# Side-chain swaps in a minibinder for a YbaB/EbfC family protein

The target was a nucleoid-associated protein of the YbaB/EbfC family from Candidatus Woykebacteria.

Target sequence: MYDLKRKADAVKKELESEIIDVEVGGVKVRINGAQKIQKIEYSDSVDPNKLKDAINKALDESQKVAAKRMQGMMGGLSGLQDLLKG

Starting binder: SKKEEIAKYYLKKMLGLKTPEDMFEAFNDFLNELEKNGLLSSDSAKFYKARFKAIKKKGLSSDEFKAYGLAFIMRVFLENQ

Predicted starting complex, target first:
Amino acid sequence: MYDLKRKADAVKKELESEIIDVEVGGVKVRINGAQKIQKIEYSDSVDPNKLKDAINKALDESQKVAAKRMQGMMGGLSGLQDLLKG
Amino acid sequence: SKKEEIAKYYLKKMLGLKTPEDMFEAFNDFLNELEKNGLLSSDSAKFYKARFKAIKKKGLSSDEFKAYGLAFIMRVFLENQ
């Protein structure tokens, strides 16, 4: 029987391979699907509010990717239901 | 583990819920249960409660919100002490 940790680790590993790039006001953020920012690019004259907006957008997009992965698992449900029954 | 038992219970519960309101309550109960058992810090519990509340305000469909709830339970479960 699979335990929840092995299934959760597999999902996390999959999410880490998902790369999202966002840009707000010239600020570029690269983040993976597991909420880890990979890179931030901005100019010396950056407006701190634009930096904040870009980071928050990146976090939101990462959460969306994770939710979509879960929704796909819900569509097939057998894997998730088998884990939860076992 | 106790954390795994709690996470499995709330994942199963979330899958069967029909409304965002019930899903939101179940997620908060999950975090409270972990916090009571010393399995989640108070700061982390506050963080996750605020994040899921912000998602609820988006007005997503029940299926979409459930997917976020499941993703958050898994994320919290993997957060080490």
């Amino acid at each position: 029987m699979y335990d929840l940790k092995r299934k959760a680790d597999a999902v996390k590993k999959e999410l880490e391979s998902e790369i999202i790039d966002v840009e707000v006001g010239g600020v570029k953020v690269r983040i993976n699907g597991a909420q880890k920012i990979q890179k931030i690019e901005y100019s010396d004259s950056v407006d701190p509010n634009k930096l904040k907006d870009a980071i928050n957008k990146a976090l939101d997009e990462s959460q969306k990717v994770a939710a979509k992965r879960m929704q796909g698992m819900m569509g097939g449900l057998s894997g998730l239901q088998d884990l939860l029954k076992g | 583990s106790k954390k795994e038992e709690i996470a499995k219970y709330y994942l199963k519960k979330m899958l069967g819920l029909k409304t965002p309101e019930d899903m939101f309550e179940a997620f908060n109960d999950f975090l409270n249960e972990l916090e009571k058992n010393g399995l989640l810090s108070s700061d982390s519990a506050k963080f996750y409660k605020a994040r899921f509340k912000a998602i609820k305000k988006k007005g997503l469909s029940s299926d979409e919100f459930k997917a976020y709830g499941l993703a958050f339970i898994m994320r919290v479960f993997l957060e080490n002490q």

Every structure and every effect on binding below was computed, not measured.

## Round 1

With the binder swaps M to L at position 74 and R to F at position 75, predicted binding stayed about level. On helix 4, L74 kept target M70 and exchanged A8 for L83. F75 gave up arginine's hydrogen bond to target Q35 for nonpolar contact with target L15, A34 and A66, while binder R51 lost its salt bridge to target D60. Gains and losses may have cancelled, and the starting design remained the current lead.

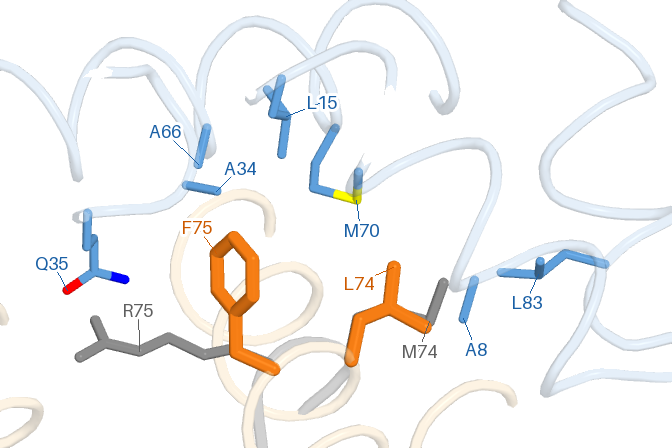
R to F at 75 and M to L at 74 near target A34, Q35, A66 and M70, with old side chains gray, new ones orange and target residues blue. Throughout, dashed lines are the polar contacts of just the one model drawn; the description keeps to bonds found in a majority of the models.

## Round 2

After E to N at position 4 and L to D at position 15, the binder was predicted to hold the target far more loosely than the current lead did. On helix 1, E4 had hydrogen-bonded to the backbone of target L4, despite the like charge of target D3 nearby; N4 only grazed target M1 and L4. D15 kept target L80 but lost L84. A carboxylate among leucines was plausibly costly, though neither swap was isolated.

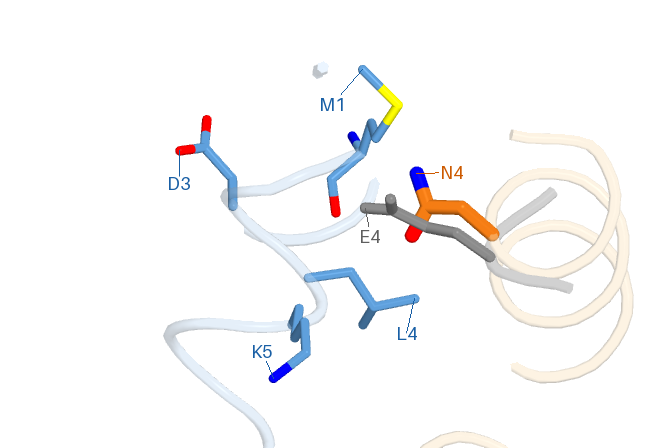
E to N at 4, with target M1, D3, L4 and K5.

## Round 3

Swapping L to F at position 11 and A to I at position 71 was predicted to be detrimental relative to the current lead. F11 kept target L84 but traded L4 for L80, and I71 reached target M70 as well as A66. Binder R75 lost its hydrogen bond, and binder K58 replaced R51 opposite target D60. The bulkier side chains may have shifted the fit.

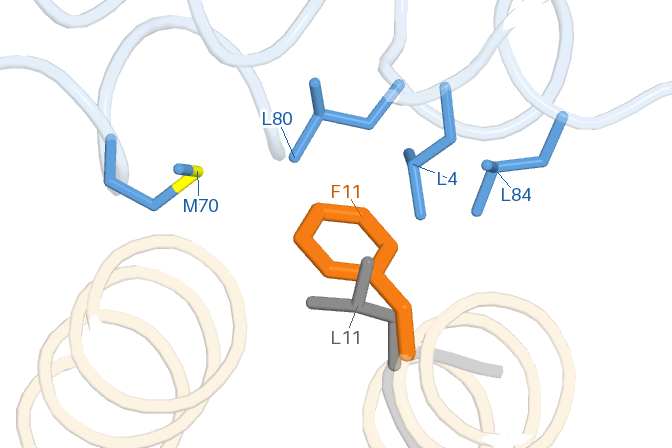
L to F at 11, with target L4, M70, L80 and L84.

## Round 4

Taken together, E to L at position 4 and L to F at position 15 appeared to disfavor modelled binding strongly. The new leucine still touched target L4 but lacked the backbone hydrogen bond. F15 added target M74 to L80 and L84, while binder R51 lost its salt bridge. As in round 2, the cost could have come from either position.

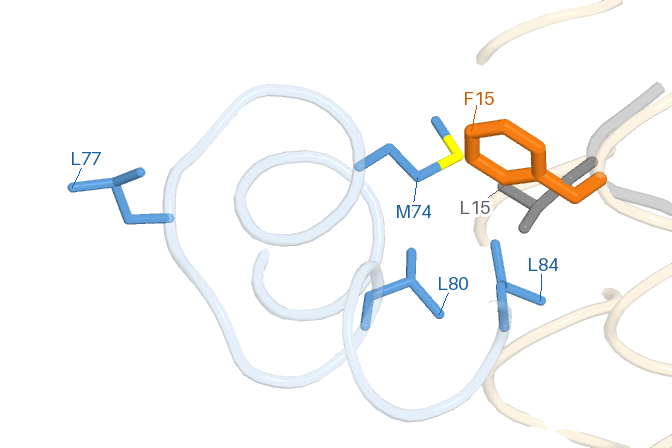
L to F at 15, with target M74, L77, L80 and L84.

## Round 5

Given L to M at position 11 and Y to R at position 68, predicted binding dropped sharply. M11 lost target L4. On helix 4, R68 formed a salt bridge to target D60 and hydrogen bonds to Q63, but binder R51 lost its own bridge and binder L70 left target M70. The new polar bonds may have been poor compensation for an aromatic ring lying along target Q63, K64 and A67.

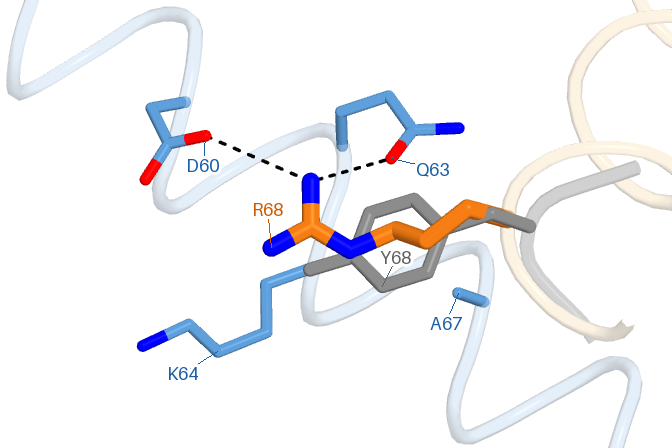
Y to R at 68, with target D60, Q63, K64 and A67.

## Round 6

After D to F at position 63 and F to Y at position 77, the binder was expected to hold on about as tightly as the current lead. F63 rested against target Q71 and M74, which aspartate had only brushed. Y77 preserved the ring's contacts with target L4, K5 and A8 and added a hydrogen bond to the K5 backbone. These extra contacts brought no evident benefit, and the starting design still led.

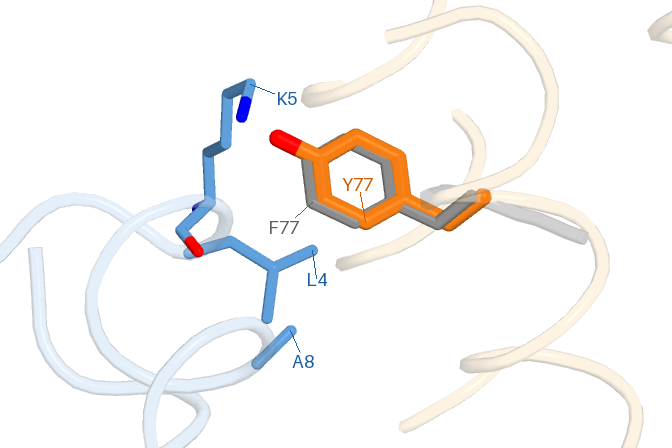
F to Y at 77, with target L4, K5 and A8.

## Round 7

The combination of A to T at position 7, L to M at position 11 and R to F at position 75 was predicted to be beneficial, and it became the current lead. On helix 1, T7 settled against target L4, which alanine had scarcely reached, while M11 exchanged target L4 for L83 and kept L84. F75 again met target L15, A34 and A66, a nonpolar patch suited to a phenyl ring. M11 and F75 had each appeared earlier without a gain, so T7 perhaps covered what M11 vacated, but no swap could be credited alone.

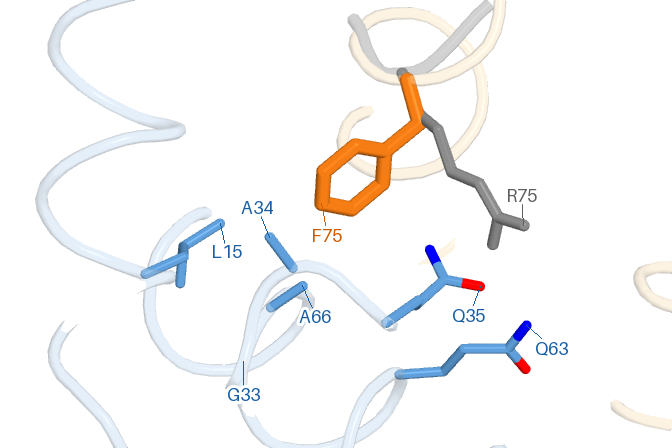
R to F at 75, with target L15, A34, Q35 and A66.

## Round 8

As a pair, E to K at position 5 and A to K at position 54 appeared binding-neutral in the prediction. Position 5 had no lasting target contact with either side chain, and K54 on helix 3 only skimmed target D60. Both charges were probably too peripheral to matter, and neither was kept.

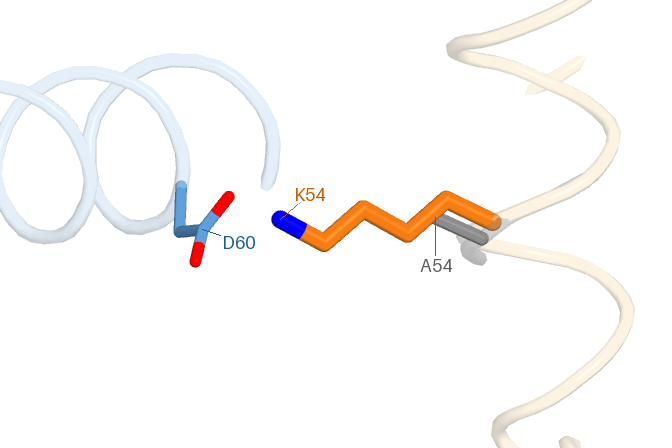
A to K at 54, with target D60.

## Round 9

With R to M at position 51 and L to V at position 70, computed binding fell steeply. The variant could not be placed reliably on the target, so its contacts were unknown. In the current lead, R51 on helix 3 bonded to target D60 and Q63, and L70 lay against target M70, M74 and L80. Methionine's lack of charge, valine's shorter reach or both could have been responsible.

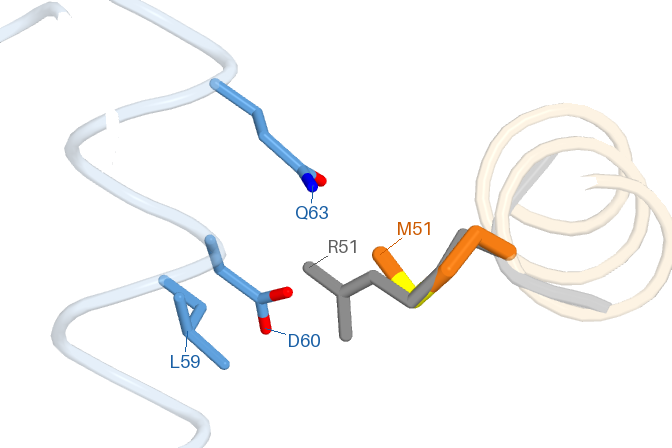
R to M at 51, laid onto the earlier design's pose, with target L59, D60 and Q63.

## Round 10

After E to K at position 64 and A to V at position 67, the modelled hold was far looser than the current lead's. No trustworthy arrangement of the complex emerged. Binder E64 had hardly met target Q71, whereas binder A67 had nestled against target A67, M70 and Q71. A branched valine may have crowded that spot, although the charge reversal could also have contributed.

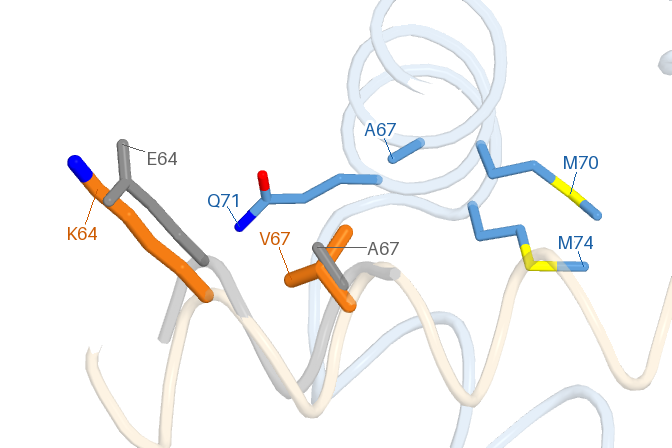
A to V at 67 and E to K at 64, with target A67, M70, Q71 and M74.

## Round 11

Swapping K to R at position 12 and F to N at position 72 was predicted to benefit binding, and both were carried forward. R12 retained lysine's contact with target L84 and added a hydrogen bond to its backbone, near the chain's end. N72 replaced ring contact with target Q63 by a hydrogen bond. Either new bond could have accounted for the gain.

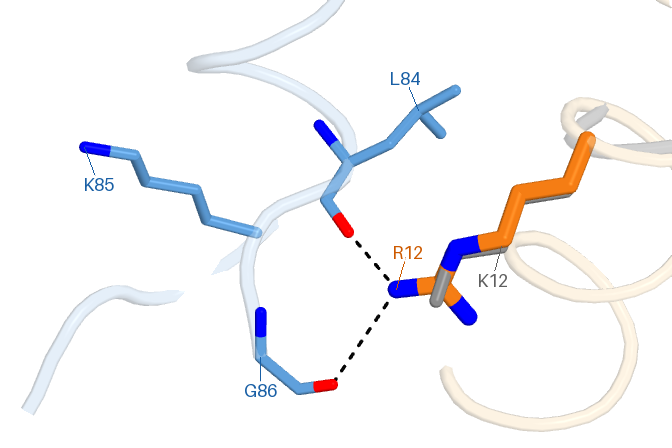
K to R at 12, with target L84, K85 and G86.

## Round 12

Together, R to Y at position 12, K to R at position 58 and Y to Q at position 68 appeared to disfavor predicted binding heavily. Y12 lost the backbone bond to target L84, and R58 lost lysine's salt bridge to target D60. Q68 kept target A67 but left Q63 and K64. This echoed round 5 in suggesting that the ring at 68 mattered, without isolating it.

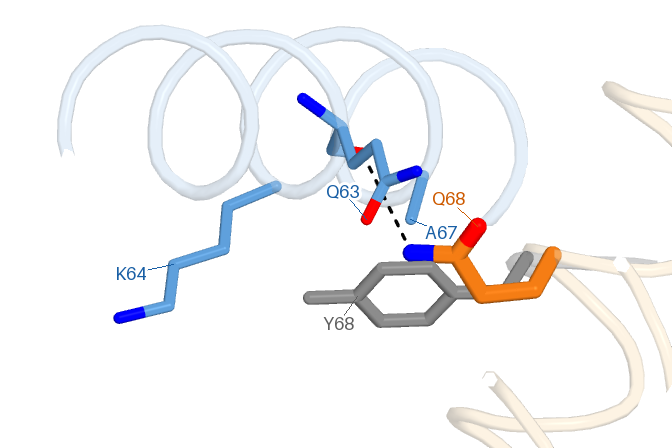
Y to Q at 68, with target Q63, K64 and A67.

## Round 13

Given D to E at position 63 and M to L at position 74, computed binding held roughly steady. E63 stayed at the fringe near target Q71, and L74 kept target A8 and V11 while losing M70. As in round 1, leucine seemed an adequate nonpolar substitute. The current lead was unchanged.

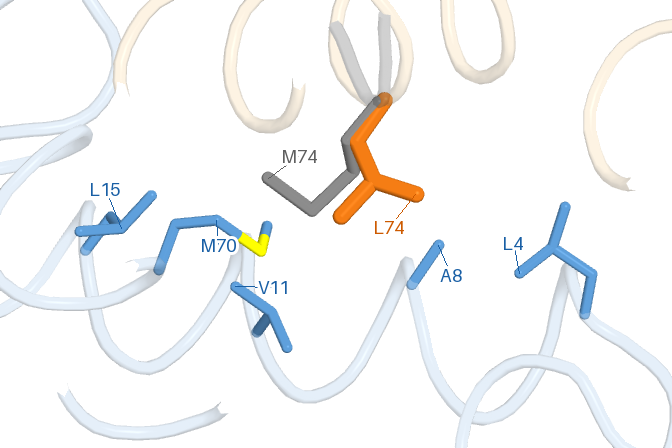
M to L at 74, with target A8, V11 and M70.

## Round 14

After A to S at position 67, L to S at position 70 and M to R at position 74, the binder was predicted to grip far more weakly than the current lead. Its placement on the target was uncertain. The original residues had formed a nonpolar stripe on helix 4 against target A8, V11, A67, M70 and M74. Hydroxyls and a charge were probably costly to bury there.

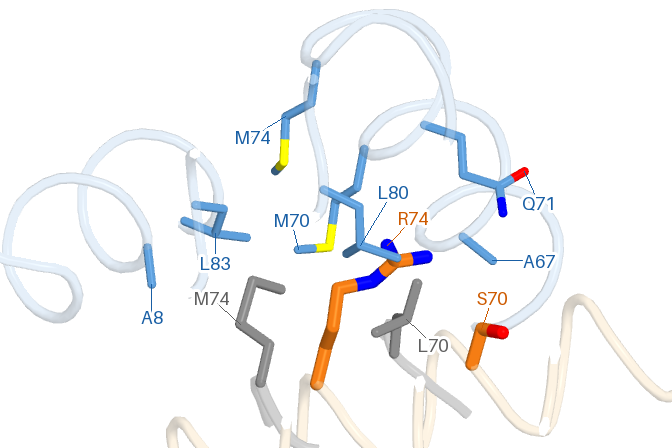
M to R at 74 and L to S at 70, with target A8, M70, M74 and L80.

## Round 15

The set of K to I at position 58, A to M at position 67 and F to E at position 77 was predicted to be highly detrimental. No dependable bound structure was available to explain it. By inference, I58 could not bridge to target D60, M67 may have been too large, and E77 put a charge where a ring had covered target L4, K5 and A8.

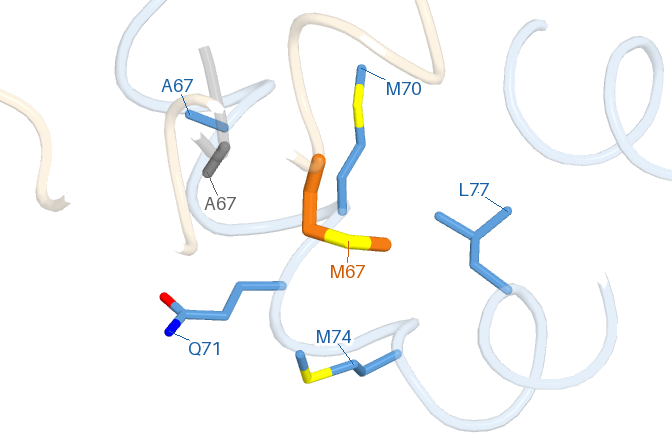
A to M at 67, with target A67, M70, Q71 and M74.

## Round 16

Taken together, N to F at position 72 and V to A at position 76 appeared to favor modelled binding, and both were kept. F72 again leaned on target Q63 instead of hydrogen-bonding to it; position 76 had no persistent target contact before or after. On binder helix 3, F47 and R51 gained target L59 and Y48 bonded to target Q35, while K58 lost its salt bridge. The smaller A76 may have let helix 3 settle differently. Since gains accompanied both directions of the swap at 72, neither residue was shown to be superior there.

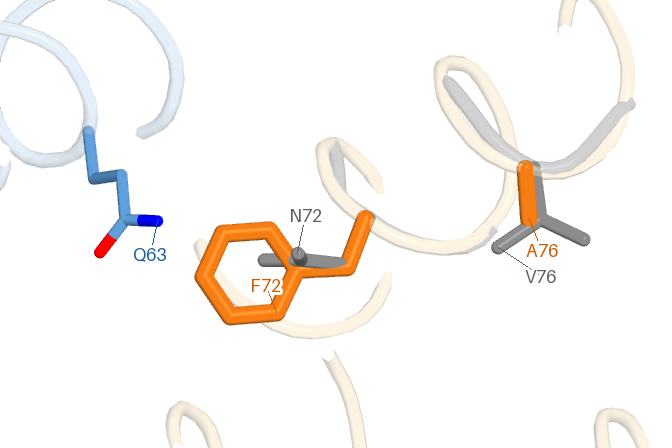
N to F at 72 and V to A at 76, with target Q63.

## The resulting design

The round 16 design was the overall best, predicted to bind far better than the start, with a confidently modelled interface. It carried T7, M11, R12, F75 and A76 as its net changes.

Final binder: SKKEEITKYYMRKMLGLKTPEDMFEAFNDFLNELEKNGLLSSDSAKFYKARFKAIKKKGLSSDEFKAYGLAFIMFAFLENQ

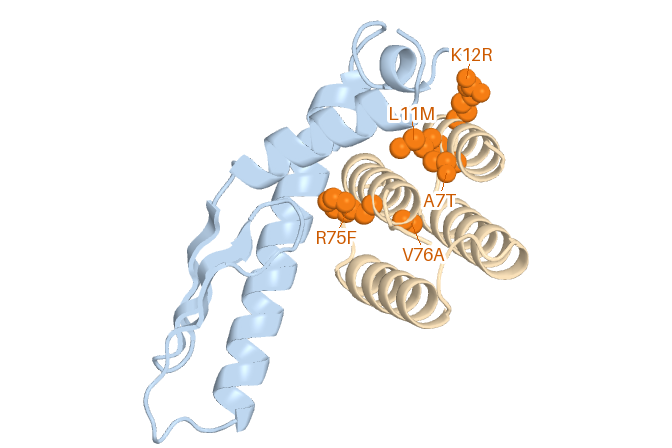
The whole final complex, with the target pale blue, the binder pale orange and side chains that differ from the start as orange spheres.

The predictions favored a largely nonpolar face on binder helix 4: small residues at 67 and 71, leucine at 70, methionine or leucine at 74, and aromatic rings at 68, 75 and 77. On helix 1, they favored T7 beside target L4, and nonpolar M11 and L15 against target L80, L83 and L84. Polar anchors completed the interface, with binder E4 and R12 bonding to the target backbone and R51 pairing with target D60. Binder positions 5, 54 and 63 seemed tolerant.

Because swaps always came in groups, these preferences remained inferences. The predictions favored avoiding extra bulk at 67 and 71, polar or charged residues at 15, 70, 74 and 77, and the loss of either the ring at 68 or the polar anchors.